The target was a NIPSNAP domain-containing protein from Paenibacillus: MSKVFVEYAILPESREVYLSFMRERLRDNEKLSLLEGTDQPNLFVEIWTPVSPDEYTRMREVRLGSGDPIWGRMHPWIKGGREKLHIWHFRSIGPDE

The starting design was an 84-residue minibinder: MKYSKKELAEVFEEAKKEAEELAKKGKNFQNALDLALQKYAKERGFNVDDFFIDLAEFEGFKEFLKNPKAYKKSLKKLAEELKQ

Structure prediction before any mutation:
């Protein structure tokens, strides 16, 4: 089972608007889980499960690009800007692999 | 587009007024505007994502975003008025 992880830090002054935005994403996307660092406030990780390689390619373009009218709204809230958004595609490794 | 130009303009102007008032109190204008846009869109029963998609194509909002000098000047003028 393959997963996508998206990681970024949010500017403290943008936390409220970011979470308001992400609550809509969580409501609309059953594949999405959102985590915050327990020792690092405003460090967030999105986990998307499952995501095929083709889906990941499209997600990467959407999340790293500037053209999406929904996801592009969050780039100014990221500490260090859009280039500090990191996205990876991972596969699960079971105990018998 | 799902929403008319009139509907978009009405929400935008209400949200801009609220964001300007909050900026006078030291809040980040862009964040306050985004939150106010969400609030007023929801109050009218709009889908927030559809609203923001349509707003991105609205000429008034496009010009607002493309003219950062006018936007920055407005905030500077407001800050100066608050010092008096």
């Amino acid at each position: 089972m393959s997963k996508v992880f998206v990681e970024y830090a949010i500017l403290p002054e943008s936390r409220e608007v970011y979470l308001s935005f992400m609550r809509e994403r969580l409501r609309d996307n059953e594949k999405l889980s959102l985590l915050e660092g327990t020792d690092q406030p405003n460090l967030f990780v999105e986990i998307w499960t499952p995501v095929s390689p083709d889906e990941y390619t499209r997600m990467r373009e959407v999340r790293l690009g500037s053209g999406d009218p929904i996801w592009g709204r969050m780039h100014p809230w990221i500490k260090g800007g859009r280039e500090k958004l990191h996205i990876w595609h991972f596969r699960s490794i079971g105990p018998d692999e | 587009m799902k929403y008319s130009k009139k509907e978009l303009a009405e929400v935008f102007e209400e949200a801009k007024k609220e964001a300007e008032e909050l900026a006078k109190k030291g809040k980040n204008f862009q964040n306050a505007l985004d939150l106010a846009l969400q609030k007023y869109a929801k109050e009218r029963g709009f889908n927030v994502d559809d609203f923001f998609i349509d707003l991105a194509e609205f000429e008034g909002f496009k010009e607002f975003l493309k003219n950062p000098k006018a936007y920055k000047k407005s905030l500077k003028k407001l800050a100066e008025e608050l010092k008096q």

The site was mostly helical and drew on two stretches of the target. One ran from Glu13 to Asp28, with hydrophobic Val17 and Phe21 among serines and charged residues. The other ran from Asp68 to Trp77, with Pro69, Ile70, Pro76 and Trp77 offering nonpolar surface around Arg73. The binder faced them chiefly with its second and third helices.

All structures and effects described here were predicted, not measured, and real binding may differ. Each design was made from, and compared with, the best one so far, called the template.

## Design 1: N31S and L35Y

In binder helix 2, Asn31 hydrogen-bonded to the target's Ser14, Trp77 and Glu13 backbone, while Leu35 lay against the target's Glu16 and Val17. Substituting serine and tyrosine seemed to hurt predicted binding badly. No reliable complex emerged. Serine may have been too short for those bonds, or tyrosine too bulky.

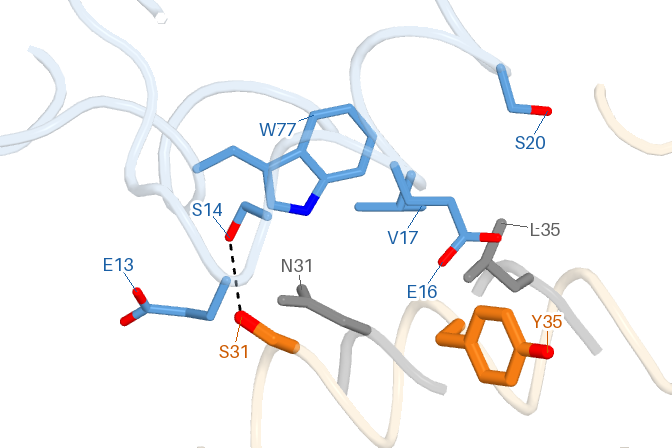
N31S and L35Y, with old side chains in gray, new ones in orange, and target residues including Glu13, Ser14, Val17 and Trp77 in blue. These views use one predicted model apiece and draw its polar contacts as dashes; the description keeps to bonds found in a majority of the models.

## Design 2: N31F and L35H

The same binder positions received phenylalanine and histidine. Predicted binding went down against the template, and the binder's placement was uncertain. Phenylalanine cannot reproduce an amide's hydrogen bonds, though histidine may also have contributed.

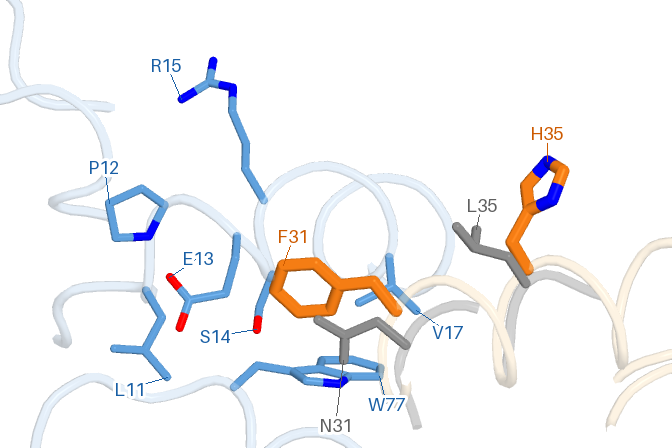
N31F and L35H, overlaid on the template's pose, near target Glu13, Ser14, Val17 and Trp77.

## Design 3: F52E

Phe52, in binder helix 3, rested against target Arg73. Modelled with the target, the F52E variant was seemingly a much weaker binder, with no dependable pose. Although glutamate could in principle pair with arginine, a nonpolar surface probably suited this spot better.

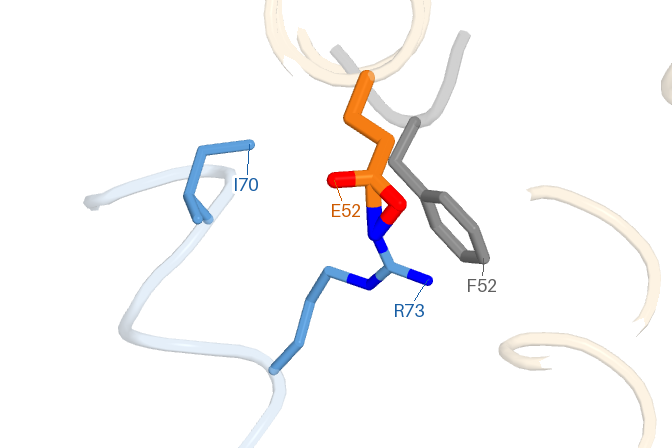
F52E beside target Ile70 and Arg73.

## Design 4: N47S and D49N

The binder's loop residue Asn47 had no lasting target contact. Its Asp49, in helix 3, formed a salt bridge with target Arg25, touched Ile70 and sat near Asp28. The double variant was predicted to bind better and became the template.

Binder Asn49 hydrogen-bonded to both target Arg25 and Asp28 and still touched Ile70. The binder's Ala56, Leu65 and Pro68 gained contacts with target Pro69, Arg73 and Pro76, respectively. Ser47 remained out of contact, so relief of repulsion between the aspartates was the likelier cause, though D49N was never tried alone.

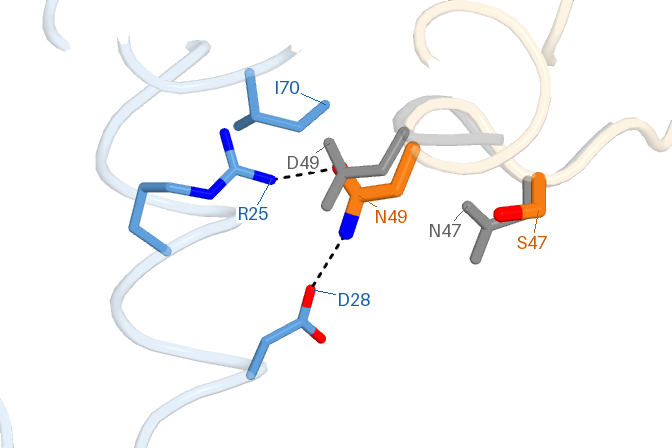
D49N and N47S, with target Arg25, Asp28 and Ile70.

## Design 5: Q30N and Q38M

In binder helix 2, Gln30 touched target Pro76 and Gln38 hydrogen-bonded to target Ser20. With Q30N and Q38M introduced, predicted affinity fell.

The shorter Asn30 lost its contact, while Met38 lay against target Ser20 and Phe21 without the hydrogen bond. Binder Val48 reached target Glu24, but some packing on target Val17, Pro69 and Arg73 disappeared. Either substitution could have been responsible.

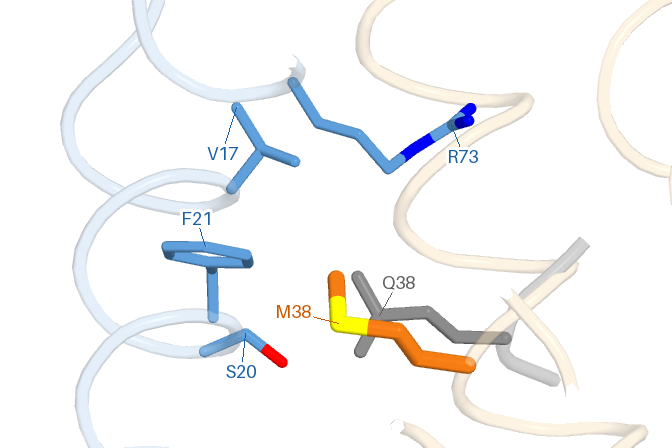
Q38M among target Val17, Ser20, Phe21 and Arg73.

## Design 6: L65M

Leu65, in binder helix 4, leaned on target Arg73. Methionine here seemed to hurt predicted binding. Met65 found no stable partner, and the binder's Ala56 and Pro68 lost target Pro69 and Pro76. In this template, the more flexible side chain may have seated that end of the binder less well.

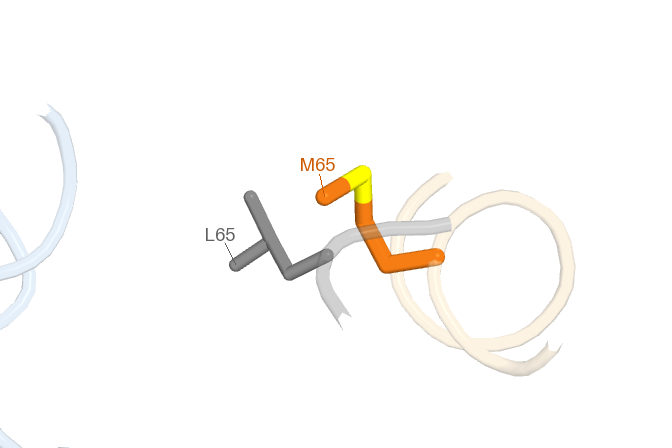
L65M, with the old binder overlaid on the new pose and no target residue close enough to draw.

## Design 7: Q30R and N31I

Binder Gln30 contacted target Pro76, next to Asn31 and its hydrogen bonds. Arginine and isoleucine at these positions sent predicted binding far down, leaving no trustworthy pose. Losing the Asn31 amide was a plausible cause, but the arginine's effect could not be separated.

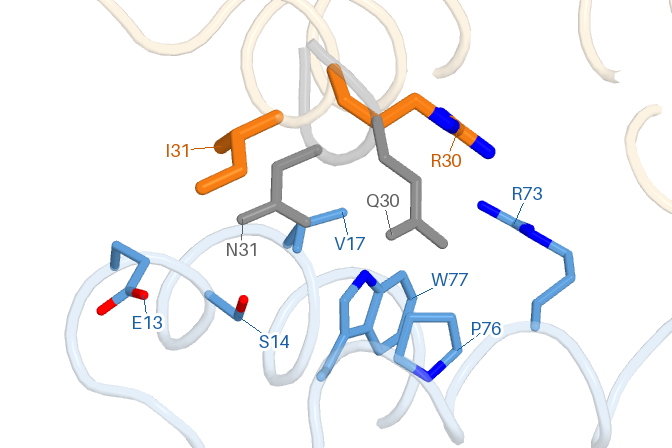
N31I and Q30R near target Glu13, Ser14, Arg73, Pro76 and Trp77.

## Design 8: I53E

Ile53, in binder helix 3, sat against target Pro69 and Ile70. In the modelled complex, the I53E variant appeared to be a stronger binder, and it became the template.

Glu53 touched target Ile70 and formed no salt bridge, so the contacts did not explain the gain. Perhaps the position was partly exposed, letting glutamate pack with its methylene groups while its charge stayed in water.

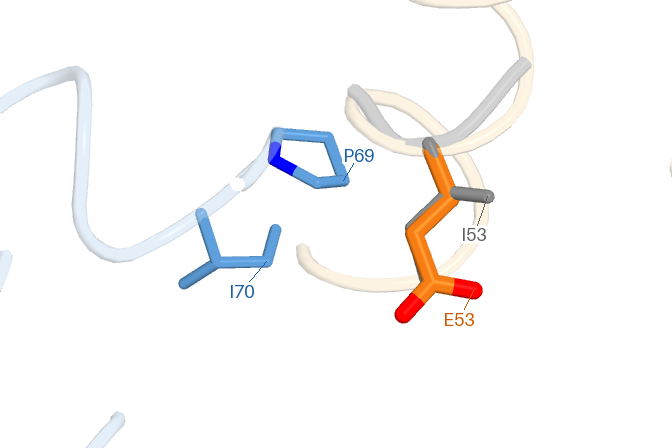
I53E beside target Pro69 and Ile70.

## Design 9: N28P and L65M

The binder's loop residue Asn28 had no persistent target contact, and its Leu65 touched target Arg73. The variant with proline and methionine was predicted to bind better, and both substitutions were carried forward.

Pro28 met target Glu13, neighboring binder Lys27 formed a salt bridge with target Glu16, and Met65 spread across target Pro69, Gly72 and Arg73. Since L65M alone had been unfavorable, its effect may have depended on Pro28 or the earlier Glu53. Proline may also have steadied the loop.

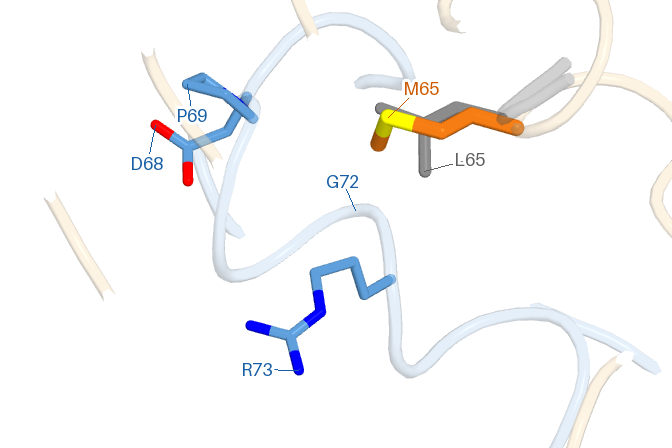
L65M with target Asp68, Pro69, Gly72 and Arg73.

## Design 10: P28V

Binder Pro28 now rested on target Glu13. With valine introduced, computed affinity held about steady, and the template was kept. Val28 made the same contact, but the salt bridge from binder Lys27 disappeared, suggesting that neither this bridge nor the proline ring was essential.

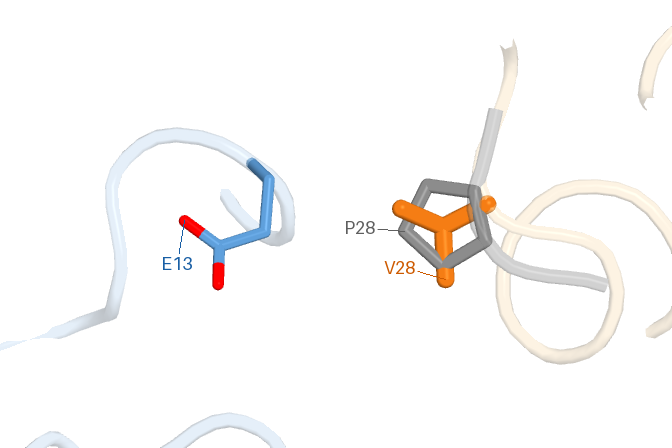
P28V beside target Glu13.

## Design 11: N31L and P68R

Binder Asn31 linked target Glu13, Ser14 and Trp77, while the binder's loop residue Pro68 met target Pro76. Leucine and arginine at these positions seemed to damage predicted binding severely. The complex could not be modelled reliably. Leucine approximates asparagine's size without its polarity, and arginine replaces a compact ring with a long charged chain, so either could have mattered.

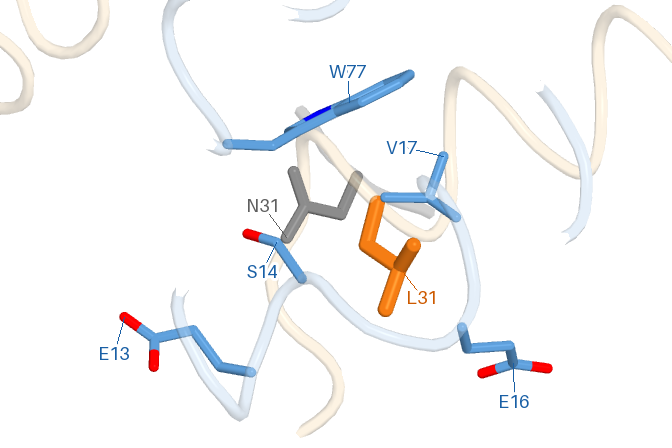
N31L, overlaid on the template's pose, near target Glu13, Ser14, Val17 and Trp77.

## Design 12: D34Y and P68L

Asp34, in binder helix 2, paired with target Arg73 and touched Val17 and Trp77; binder Pro68 touched target Pro76. With tyrosine and leucine in their places, predicted binding was far below the template's, and no clear pose emerged. Tyrosine removed a complementary charge and may have crowded the site, though the proline was lost too.

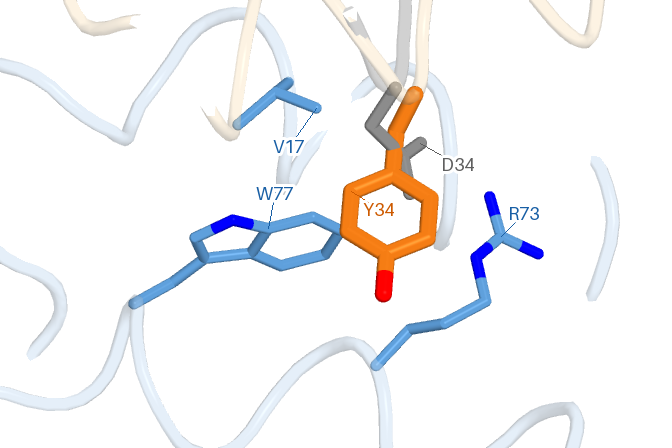
D34Y, overlaid on the template's pose, with target Val17, Arg73 and Trp77.

## Design 13: N31W

Here binder Asn31, the partner of target Glu13, Ser14 and Trp77, was changed alone. The modelled tryptophan variant appeared to be a far weaker binder.

Trp31 touched target Glu13, Val17, Pro76 and Trp77 and kept a hydrogen bond to Ser14, but lost those to Trp77 and the Glu13 backbone. Binder Pro28 also left target Glu13. Added packing apparently could not replace the amide's well-placed bonds.

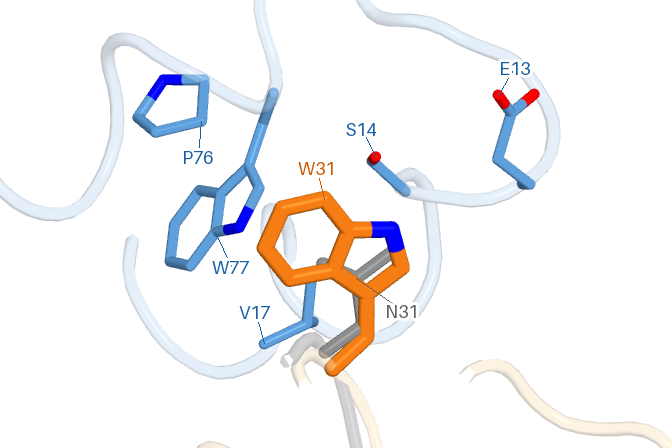
N31W among target Glu13, Ser14, Val17, Pro76 and Trp77.

## Design 14: N49I

Binder Asn49 hydrogen-bonded to target Arg25 and Asp28. The N49I variant was predicted to bind much worse. Ile49 still touched both, along with target Ile70, but made no hydrogen bonds. It probably shielded charged groups from water without offering them a polar partner.

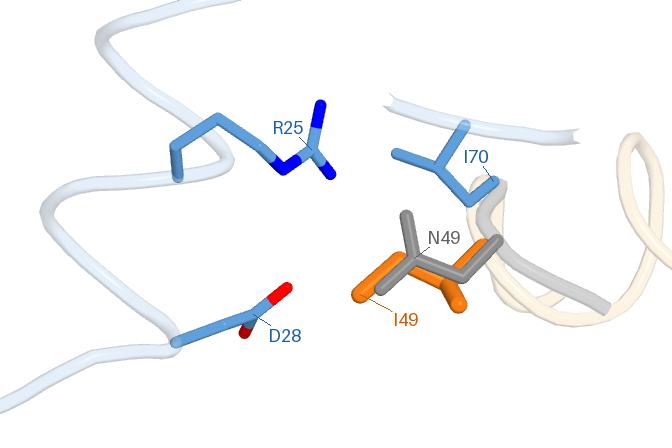
N49I with target Arg25, Asp28 and Ile70.

## Design 15: K42Y and N49K

Lys42, in binder helix 2, formed a salt bridge with target Glu24 near Arg27, and binder Asn49 spanned target Arg25 and Asp28. With tyrosine and lysine introduced, expected affinity fell sharply. No convincing pose remained. Losing the salt bridge and bringing a positive charge toward target Arg25 were both plausible causes.

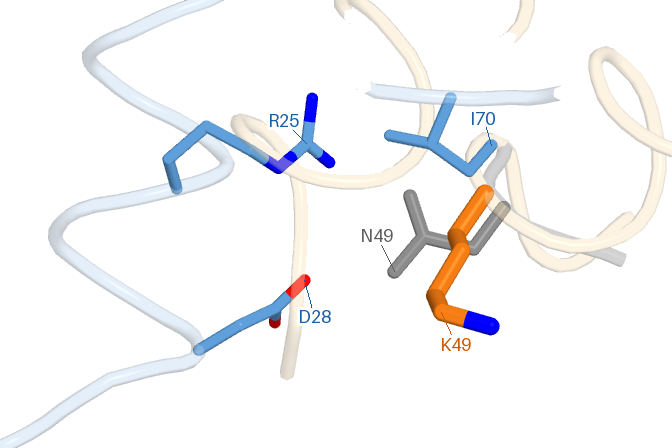
N49K, overlaid on the template's pose, near target Arg25, Asp28 and Ile70.

## Design 16: Q38D and F52L

Binder Gln38 hydrogen-bonded to target Ser20, and binder Phe52 lay against target Arg73. Substituting aspartate and leucine seemed to hurt predicted binding greatly.

Asp38 paired with target Arg73 instead, and Leu52 touched target Ile70 and Arg73. Binder Asp34 gained a backbone hydrogen bond with that arginine but left target Val17, while binder Asn31 lost its bond to target Trp77. The new interactions may have drawn helix 2 out of position.

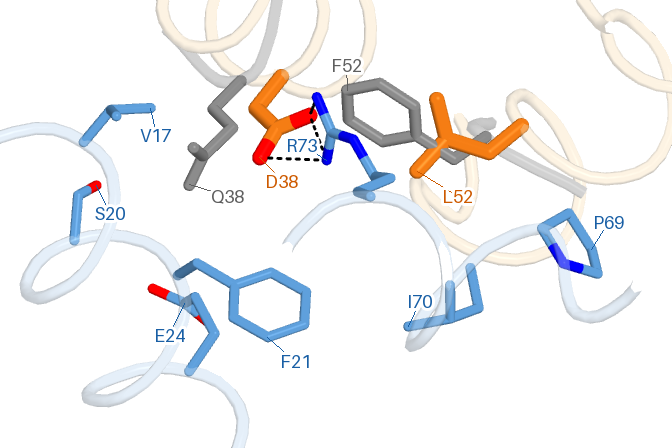
F52L and Q38D near target Val17, Ser20, Phe21, Ile70 and Arg73.

## Design 17: M65R

Binder Met65 covered target Pro69, Gly72 and Arg73. Arginine here took predicted binding far down. Arg65 hydrogen-bonded to the target backbone at Ser66 and Asp68 but kept only Gly72 of the former contacts, and binder Pro68 lost target Pro76. An uncharged chain probably fitted better beside target Arg73.

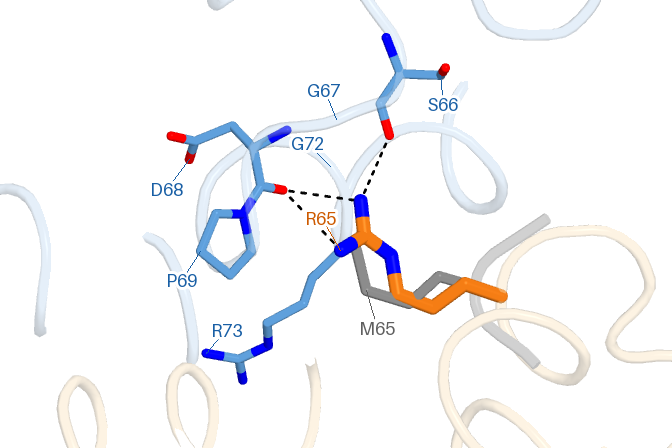
M65R with target Ser66, Asp68, Pro69, Gly72 and Arg73.

## Design 18: P68V

Binder Pro68 sat against target Pro76. Modelled in the complex, the P68V variant seemed a much weaker binder. Val68 made no consistent contact, binder Ala56 left target Pro69, and binder Met65 left target Gly72 and Arg73. Proline's rigidity may therefore have positioned the surrounding region.

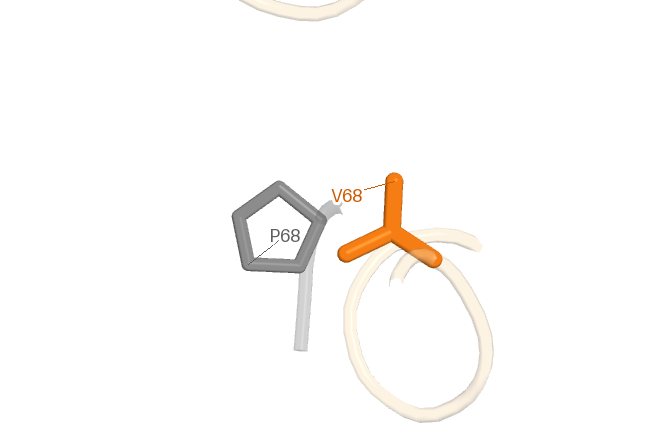
P68V, with the old binder overlaid on the new pose and no target residue near enough to show.

## Design 19: E53V

In this template, binder Glu53 touched target Pro69 and Ile70. The E53V variant was predicted to bind far worse. Val53 kept both contacts, yet the binder's Ala56 and Met65 lost the same packing as with P68V. Isoleucine and valine both branch at the beta carbon and favor helices less than glutamate does, which might explain why both fared worse here.

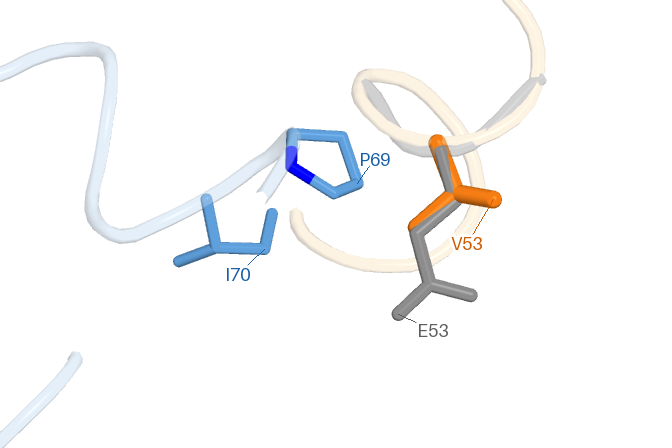
E53V beside target Pro69 and Ile70.

## The resulting binder

The best overall was design 9, carrying N28P, N47S, D49N, I53E and L65M: MKYSKKELAEVFEEAKKEAEELAKKGKPFQNALDLALQKYAKERGFSVNDFFEDLAEFEGFKEFMKNPKAYKKSLKKLAEELKQ

It was predicted to bind far better than the starting design, and its interface was modelled with confidence.

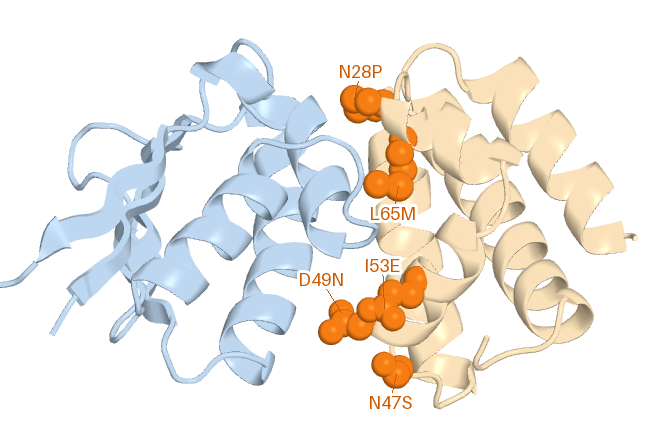
The whole final complex, with the target in pale blue, the binder in pale orange, and side chains that differ from the start as orange spheres.

The predictions favored a largely polar face on binder helix 2, with a small amide at position 31 for target Glu13, Ser14 and Trp77. They also favored keeping the binder's Asp34 for target Arg73, Leu35 for Val17, Gln38 for Ser20 and Lys42 for Glu24, although these were only changed alongside other residues.

On binder helix 3, they favored a neutral hydrogen-bonding residue at 49 between target Arg25 and Asp28, phenylalanine at 52 against target Arg73, and glutamate at 53. Farther along the binder, they favored a hydrophobic chain at 65, with leucine or methionine depending on context, and proline at 68 against target Pro76. Binder position 28 accepted proline or valine.

The binder substitutions to avoid, on these predictions, were hydrophobic replacements for Asn31 or Asn49, glutamate at 52, arginine at 65, and beta-branched residues at 53 or 68.